Mutations at the interface of an antibody Fv with ribosomal protein bS6

The starting design was an antibody Fv modelled against the β-strands and adjoining loops of small ribosomal subunit protein bS6 from a Spirochaetota bacterium. All structures and binding effects described here were predicted by computation, and none was measured in a laboratory.

Target sequence: MNKYELIVILRPSDKLESLKEKVREILKKNQVVIESDDPWGIRSLAYTIDRANDGYYEYFIAQINPTAVSNIIAEFRLQPDILRYLFVKLPTLSKTA

Starting design: VH: EVQLVESGGGLVQPGGSLRLSCAASGFDLSDVSMNWVRQAPGKGLEWVSYISDDGSRIYYADSVKGRFTISRDNAKNSLYLQMNSLRAEDTAVYYCARAREYDFPRGHYFSIDYWGQGTLVTVSS VL: DIVMTQSPLSLPVTPGEPASISCRSSQSLLISEGYNILDWYLQKPGQSPQLLIYLAEFRFSGVPDRFSGSGSGTDFTLKISRVEAEDVGVYYCMQIYGLPTFGQGTRLEIK

Predicted starting complex, target first:
């Protein structure tokens, strides 16, 4: 298990709430332990993605098995309204002297 | 309370050598890749060298290749830069820099998320 | 090497005004995963650089929301919606698509 920053960008549509639940279902299926969840909300995208100019951003700090990341990405890619996803491995020993 | 503390800078003659050290605290150096970045007085930033977390990937800027050697000692939580055949244009503040890594299937990309305070190297007759 | 070109090189601003800094790369920084491998750094006077924006668009932890990044491919912009006195310093873009290279820097000064 490694500590990750995970950012997920979702299409802002009338199905947004069900898509948020799908994201959490995929994470739970891969035994992700969410330490924090910070909804950043709807923001302008840095560039147009699949005809969207805005996206809904959700920020997670989570414990993720690094061997599961590729499977999570593969499942996210099956969801066309998940526009982008970013995994950032964080150092886990912030208290190391 | 992440800290990166560089040391080993000083005045050296052209053709001389120096060894820079960087002591890391507040995190385990073995979890991250590391960089050296330099800044000549009154000038911009120049990347110098990169070393991966396990030391298996090492890269250098063309300007220092063959003269500088990056290394790490994860047991001591330390990063090093051996600088040989120093030139006047190597005069700069040298920063030890930690990288946060992205987990992408097709490439190794990073952002520098923490910089030390730097150590000055002056190469002058 | 990938050449990074910033403009303007000098940017005097009145406090409370917006600021915009451009960065252009000699080749596309867009990867197949849909991210641009470009970061923005601020070096305040007498300090080490600090990360502001990563992957062209994301604010690093603790960075005020008046900072934003946009752009894709070869053209990138850092915007400050309302400049404050603490924003003084030199702003650098950096790419890591290849071996890292920085732009020349943009010096932001308060009039």
């Amino acid at each position: 298990m490694n500590k990750y920053e995970l950012i997920v960008i979702l299409r802002p549509s009338d199905k947004l709430e069900s898509l948020k639940e799908k994201v959490r279902e995929i994470l739970k299926k891969n035994q992700v332990v969410i330490e924090s969840d910070d909804p950043w909300g709807i923001r302008s995208l840095a560039y147009t993605i699949d005809r969207a100019n805005d996206g809904y951003y959700e920020y997670f700090i989570a414990q993720i098995n690094p061997t599961a990341v590729s499977n999570i990405i593969a499942e996210f890619r099956l969801q066309p309204d998940i526009l982008r996803y970013l995994f950032v491995k964080l150092p886990t020993l912030s208290k190391t002297a | 309370e992440v800290q990166l503390v560089e040391s080993g800078g000083g005045l050296v003659q052209p053709g001389g050598s120096l060894r820079l050290s960087c002591a890391a605290s507040g995190f385990d150096l073995s979890d991250v890749s590391m960089n050296w970045v330099r800044q000549a007085p009154g000038k911009g930033l120049e990347w110098v060298s990169y070393i991966s977390d396990d030391g298996s990937r090492i890269y250098y800027a063309d300007s220092v290749k063959g003269r500088f050697t990056i290394s790490r000692d994860n047991a001591k939580n330390s990063l090093y830069l051996q600088m040989n055949s120093l030139r006047a244009e190597d005069t700069a503040v040298y920063y030890c820099a930690r990288a946060r890594e992205y987990d992408f299937p097709r490439g190794h990309y990073f952002s520098i998320d923490y910089w030390g305070q730097g150590t000055l190297v002056t190469v002058s007759s | 090497d990938i050449v990074m070109t910033q403009s303007p090189l000098s940017l005097p601003v009145t406090p409370g005004e917006p600021a915009s800094i451009s960065c252009r790369s000699s080749q596309s920084l867009l990867i197949s995963e849909g991210y641009n491998i470009l970061d923005w750094y601020l070096q305040k006077p007498g300090q080490s650089p600090q990360l502001l924006i990563y992957l062209a668009e994301f604010r690093f932890s603790g960075v005020p929301d008046r900072f934003s990044g946009s752009g894709s491919g070869t053209d990138f912009t850092l915007k400050i919606s309302r400049v404050e006195a603490e924003d003084v310093g030199v702003y650098y873009c950096m790419q890591i698509y290849g071996l890292p290279t920085f732009g020349q820097g943009t010096r932001l000064e308060i009039k």

Residues are numbered sequentially along each chain, not by an antibody scheme. In CDR-H3, heavy-chain E101 and D103 formed backbone hydrogen bonds with target K89 and F87, and heavy-chain R100 made a salt bridge with target E5. Heavy-chain Y102 and F104 and light-chain Y35, L55 and F58 surrounded target L86, while the light-chain framework met target A46 and Y47. Each variant was built on the running best, initially this design, and compared with it.

Heavy-chain D28F with light-chain F58Y was predicted to leave binding about the same and was not kept. The phenylalanine gave CDR-H1 new packing against target T92, L93 and S94 and a backbone hydrogen bond with T92. The more polar tyrosine in CDR-L2 retained target I7 and Y57 but lost I9 and L86, so gain and loss may have cancelled.

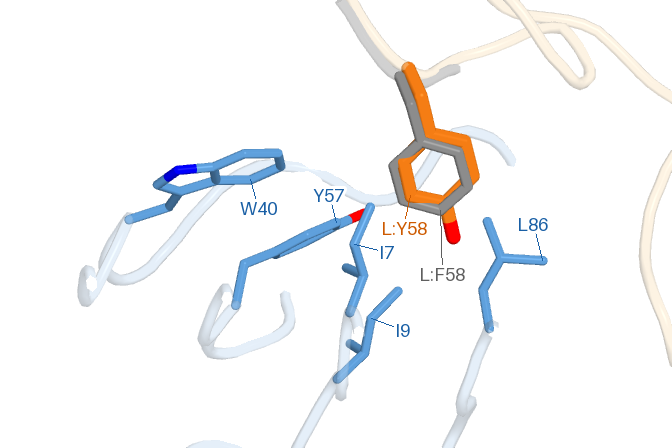
Light-chain F58Y near target I7, I9, Y57 and L86, with the old side chain gray, the new one orange and target residues blue. Dashes in these pictures mark polar contacts in a single prediction; some don't hold up in repeat predictions, and the text doesn't count them.

Heavy-chain G26Q/Y102M underperformed in silico and was discarded. Heavy-chain G26 had only grazed the target's C-terminal tail, whereas Y102 had rested on target L86 and V88. The variant could not be placed reliably on the target, leaving no new contacts to show which mutation was responsible.

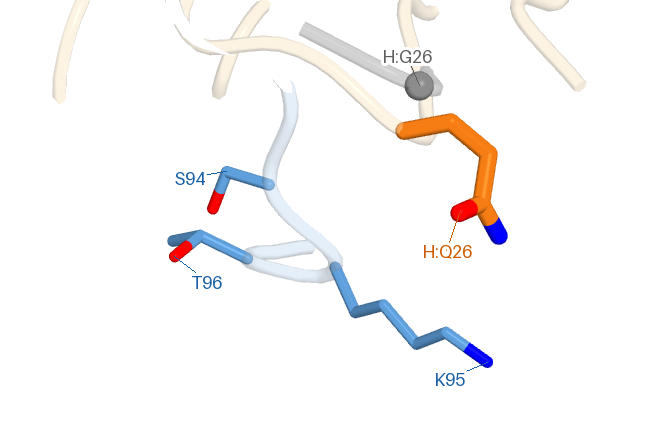
Heavy-chain G26Q near target S94, K95 and T96.

Light-chain E33D/Y35F, in CDR-L1, was predicted to improve binding and became the running best. Either acid at position 33 made only marginal contact with target R84. Phenylalanine kept the tyrosine's packing against target R84, Y85 and L86, but the hydrogen bonds to the Y85 and L86 backbone disappeared. Light-chain E57 also lost its hydrogen bond to target Y57, and light-chain F58 its contact with target I9. These losses did not explain the gain.

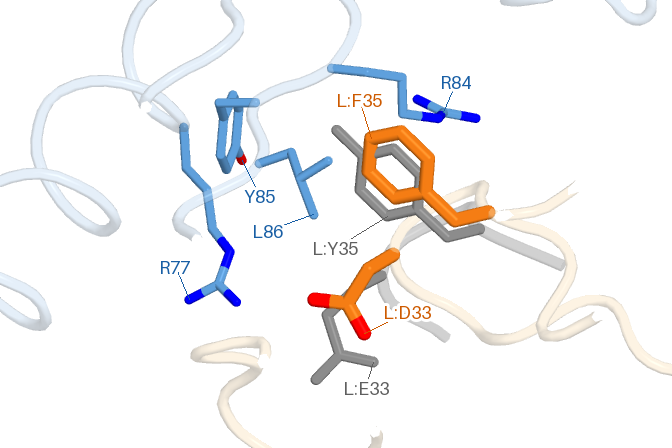
Light-chain E33D/Y35F near target R77, R84, Y85 and L86.

Light-chain F35W was computed to be neutral, and phenylalanine stayed. The indole covered the same target residues and added a hydrogen bond to the target Y85 backbone, while light-chain E57 regained its bond to target Y57. The site apparently had room for a larger ring without rewarding it.

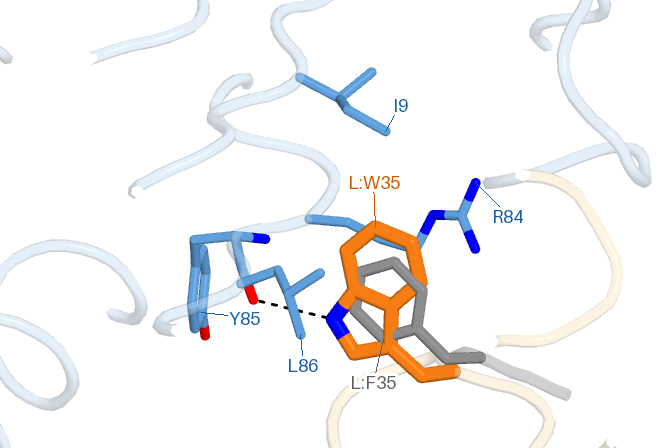
Light-chain F35W near target I9, R84, Y85 and L86.

Heavy-chain D103E with light-chain I37L outperformed the running best in silico, and both mutations were carried forward. The glutamate preserved the backbone hydrogen bond with target F87 and exchanged packing on target V69 for packing on Y4 and F87. Its extra methylene may have helped it reach these aromatic rings. Light-chain residue 37 had no persistent target contact in either form, although an indirect contribution could not be excluded.

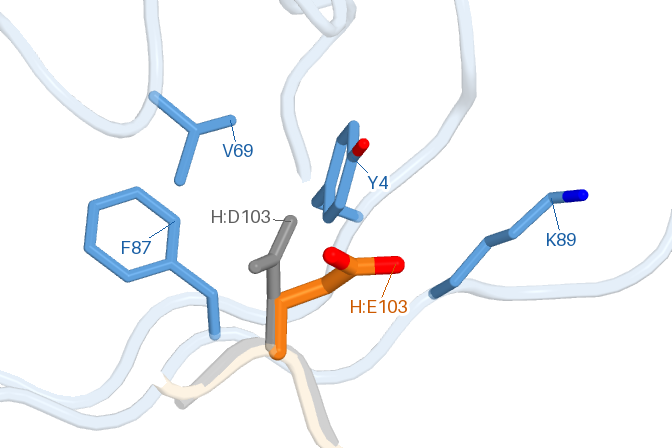
Heavy-chain D103E near target Y4, V69, F87 and K89.

Heavy-chain Y102M alone was predicted to be severely damaging and was rejected. Methionine still lay against target L86 and V88, so the loss was not explained by a missing partner. A broad, rigid ring probably covered this hydrophobic surface better than a flexible chain. The result also suggested that Y102M could account for the decline with G26Q/Y102M.

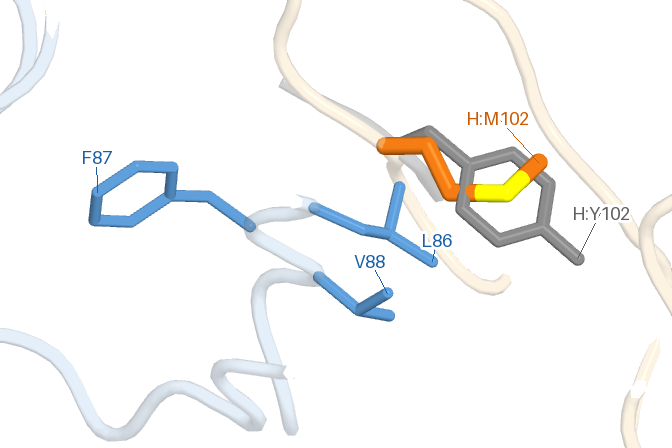
Heavy-chain Y102M near target L86, F87 and V88.

Heavy-chain D31E, in CDR-H1, made little difference to predicted binding and was not adopted. Both acids formed hydrogen bonds to the backbone and side chain of target T92, while packing shifted from target P91 to T92. This loop seemed able to accept a carboxylate at either length.

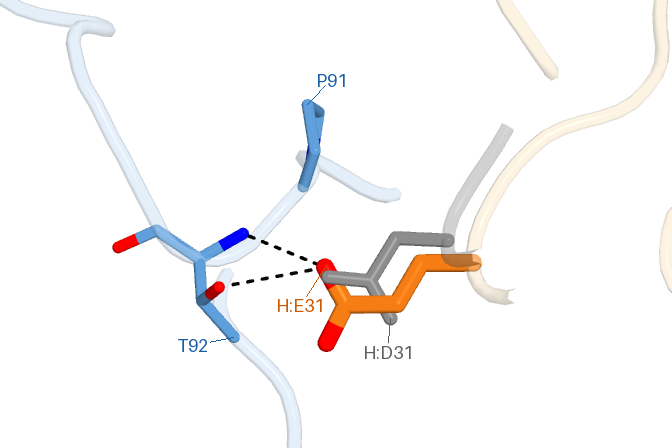
Heavy-chain D31E near target P91 and T92.

Light-chain L55N/R59L, in CDR-L2, was computed to be unfavorable and was dropped. The leucine at 55 had packed against target L86, which the polar asparagine scarcely reached. R59L removed a positive charge close to target R43. Elsewhere, light-chain Y54 gained contact with target I7, and light-chain D33 lost a salt bridge that it made with target R77 in the running best. Reduced hydrophobic cover of L86 plausibly outweighed any relief of repulsion, but the mutations were not tested separately.

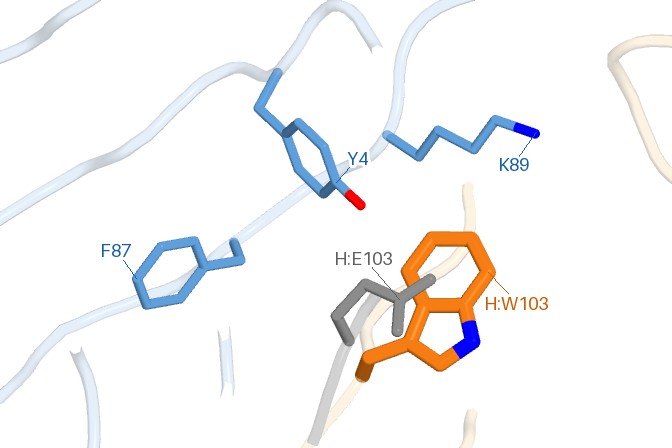
Heavy-chain E103W near target Y4, F87 and K89.



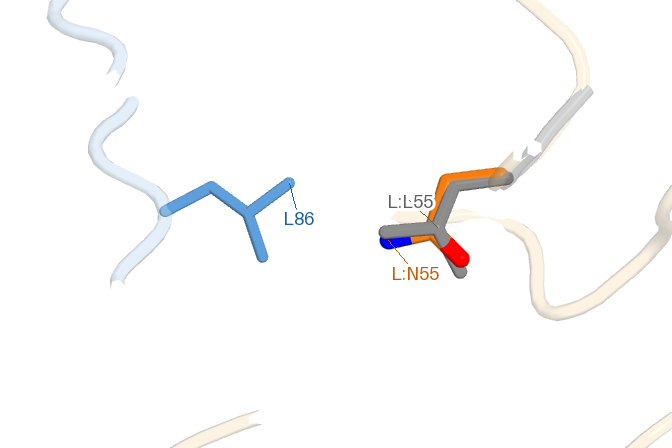
Light-chain L55N near target L86.

Heavy-chain E103W, the variant tried just before that light-chain pair, was predicted to impair binding greatly and was rejected. Tryptophan only brushed target F87 and K89, losing the glutamate's packing on Y4 and F87 and its backbone hydrogen bond with F87. The bond between heavy-chain E101 and target K89 also vanished, suggesting that the bulky ring pushed CDR-H3 off the target strand.

Heavy-chain R106G was predicted to be tolerated, with no gain, and arginine remained. Neither residue engaged the target consistently, so this CDR-H3 side chain appeared dispensable.

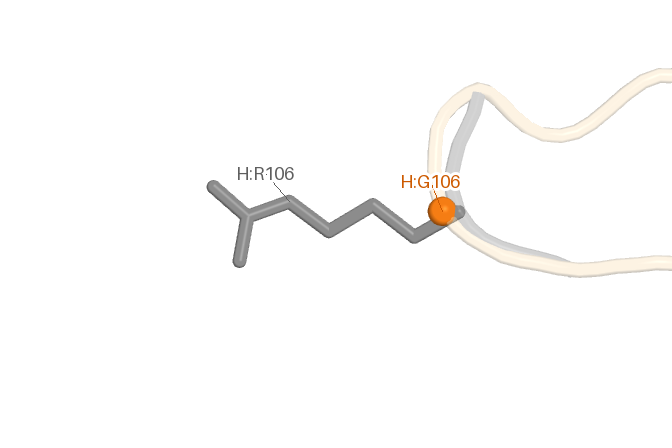
Heavy-chain R106G, with no target residue close enough to be drawn.

Light-chain D33E, a reversion, performed about as well as the running best in silico and was not kept. The salt bridge with target R77 gave way to a glancing contact with target R84. That bridge therefore seemed to add little, and Y35F became the likelier source of the gain from E33D/Y35F.

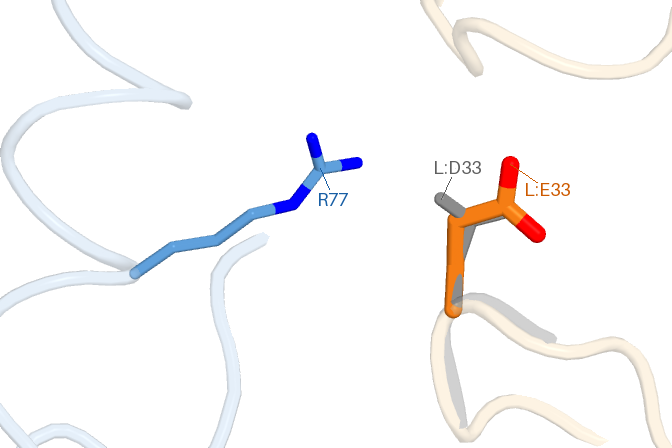
Light-chain D33E near target R77.

Heavy-chain D31E with light-chain I96S was expected to be a similar binder and was set aside. The glutamate retained the hydrogen bonds to target T92 and the packing on P91, and also packed on T92. Light-chain residue 96, in CDR-L3, had no stable target contact before or after.

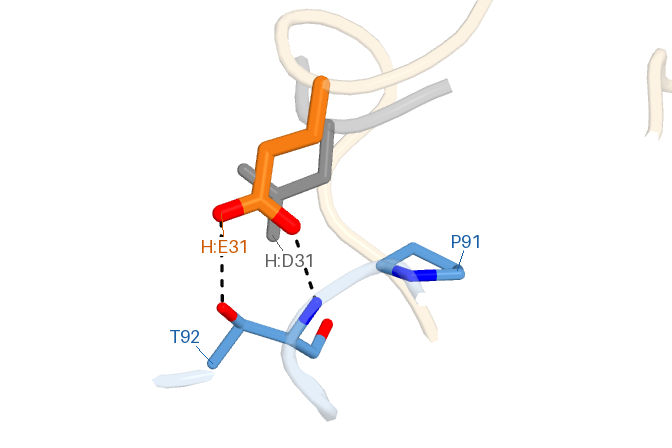
Heavy-chain D31E beside target P91 and T92.

Heavy-chain R100L with light-chain F60A was computed to be neutral, leaving the running best unchanged. Leucine kept the arginine's packing on target V88 but could not form its salt bridge with target E5, and light-chain residue 60 made no lasting contact either way. Heavy-chain E103 gained a hydrogen bond to target Y4, while heavy-chain D31 lost contact with target P91. Nonpolar contact at position 100 may have been sufficient.

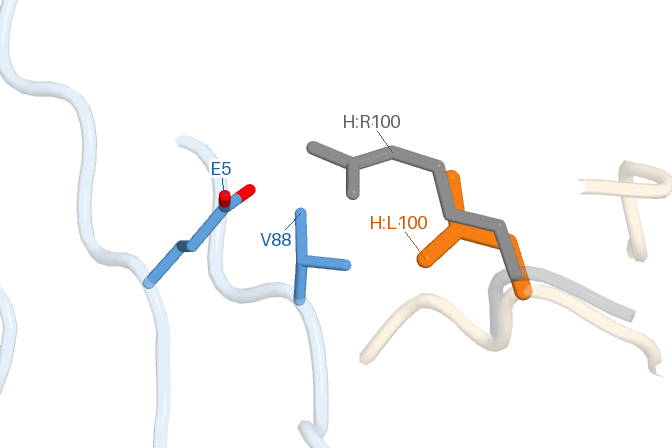
Heavy-chain R100L near target E5 and V88.

For heavy-chain D28Q/G107S, predicted binding was essentially unchanged, and neither mutation was retained. Residue 28 only skimmed the target's tail in both forms, and residue 107 never settled on the target. The salt bridge between light-chain D33 and target R77 was again lost without evident cost.

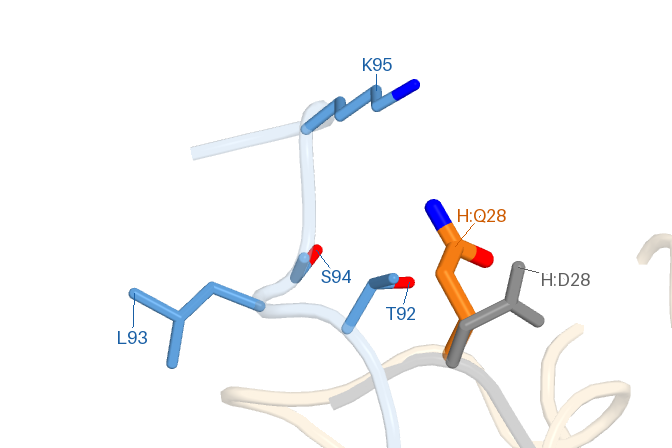
Heavy-chain D28Q near target T92, L93, S94 and K95.

The heavy-chain F104L variant was expected to be a weaker binder and was discarded. Phenylalanine had packed against target L86, whereas leucine hardly touched it, and heavy-chain E101 lost its backbone hydrogen bond with target K89. Hydrophobicity alone seemed insufficient, and the ring's reach may have helped to seat CDR-H3.

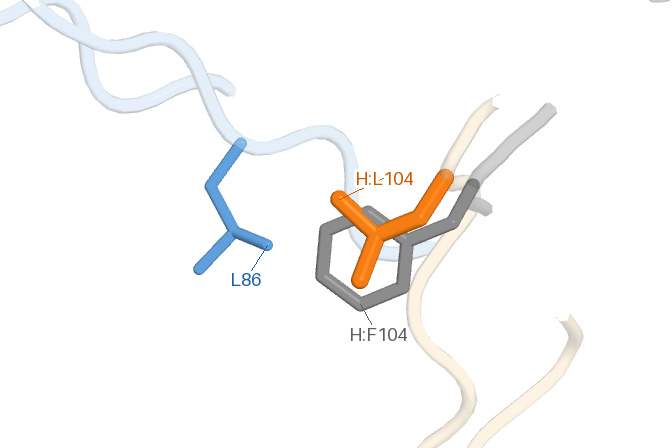
Heavy-chain F104L near target L86.

Light-chain F35H was predicted to be advantageous and became the running best. Histidine kept contact with target L86 and formed a hydrogen bond to the target Y85 backbone, but no longer packed on R84 and Y85. Light-chain L30 also lost contact with target Y47. A compact polar ring may suit this exposed backbone, although the hydrogen bond alone could not explain the gain, since tyrosine and tryptophan had also made it.

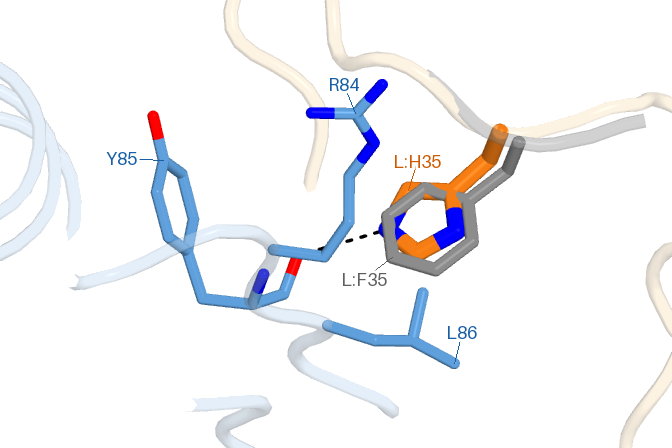
Light-chain F35H near target R84, Y85 and L86.

Heavy-chain D31E, on this new background, was again computed to be neutral and was not kept. Glutamate reproduced the aspartate's contacts with target P91 and T92, and its added packing on T92 brought no evident benefit.

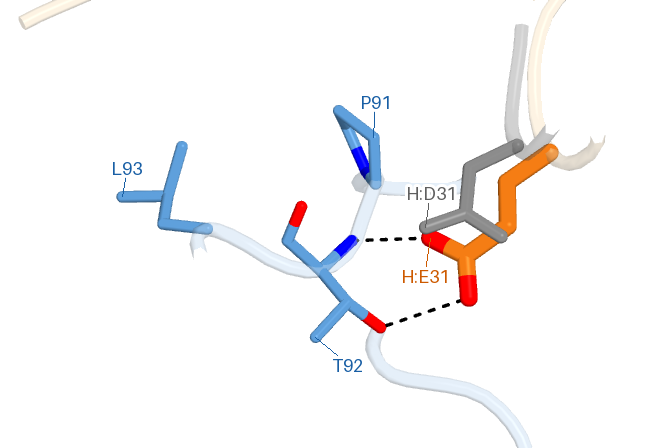
Heavy-chain D31E near target P91, T92 and L93.

The best design overall carried heavy-chain D103E and light-chain E33D/Y35H/I37L. It far outperformed the starting design in silico, and its interface was predicted with moderate confidence.

Final design: VH: EVQLVESGGGLVQPGGSLRLSCAASGFDLSDVSMNWVRQAPGKGLEWVSYISDDGSRIYYADSVKGRFTISRDNAKNSLYLQMNSLRAEDTAVYYCARAREYEFPRGHYFSIDYWGQGTLVTVSS VL: DIVMTQSPLSLPVTPGEPASISCRSSQSLLISDGHNLLDWYLQKPGQSPQLLIYLAEFRFSGVPDRFSGSGSGTDFTLKISRVEAEDVGVYYCMQIYGLPTFGQGTRLEIK

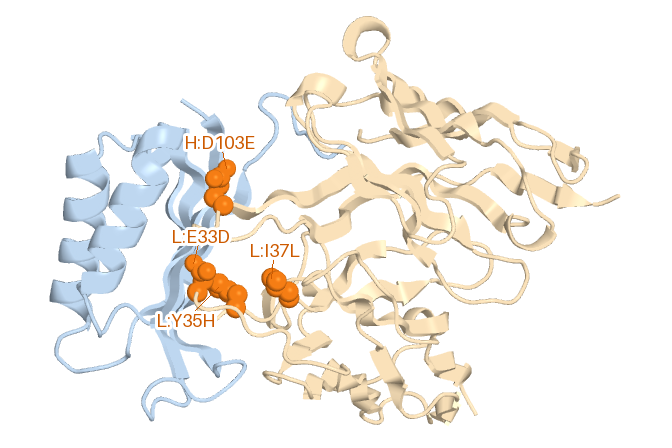
The final complex, with the target pale blue, the binder pale orange and side chains that differ from the start as orange spheres.

For this target, the predictions favor a binder that encloses target L86 and pairs its CDR-H3 backbone with target F87 and K89. They favor aromatic rings at heavy-chain 102 and 104 and histidine at light-chain 35. On the less direct evidence of paired mutations, they also favor glutamate at heavy-chain 103 and a hydrophobic residue at light-chain 55. Either acid serves at heavy-chain 31, and the salt bridges to target E5 and R77 appear optional. The changes to avoid are aliphatic replacements for the CDR-H3 rings at 102 and 104, a bulky ring at heavy-chain 103 and, probably, a polar residue at light-chain 55.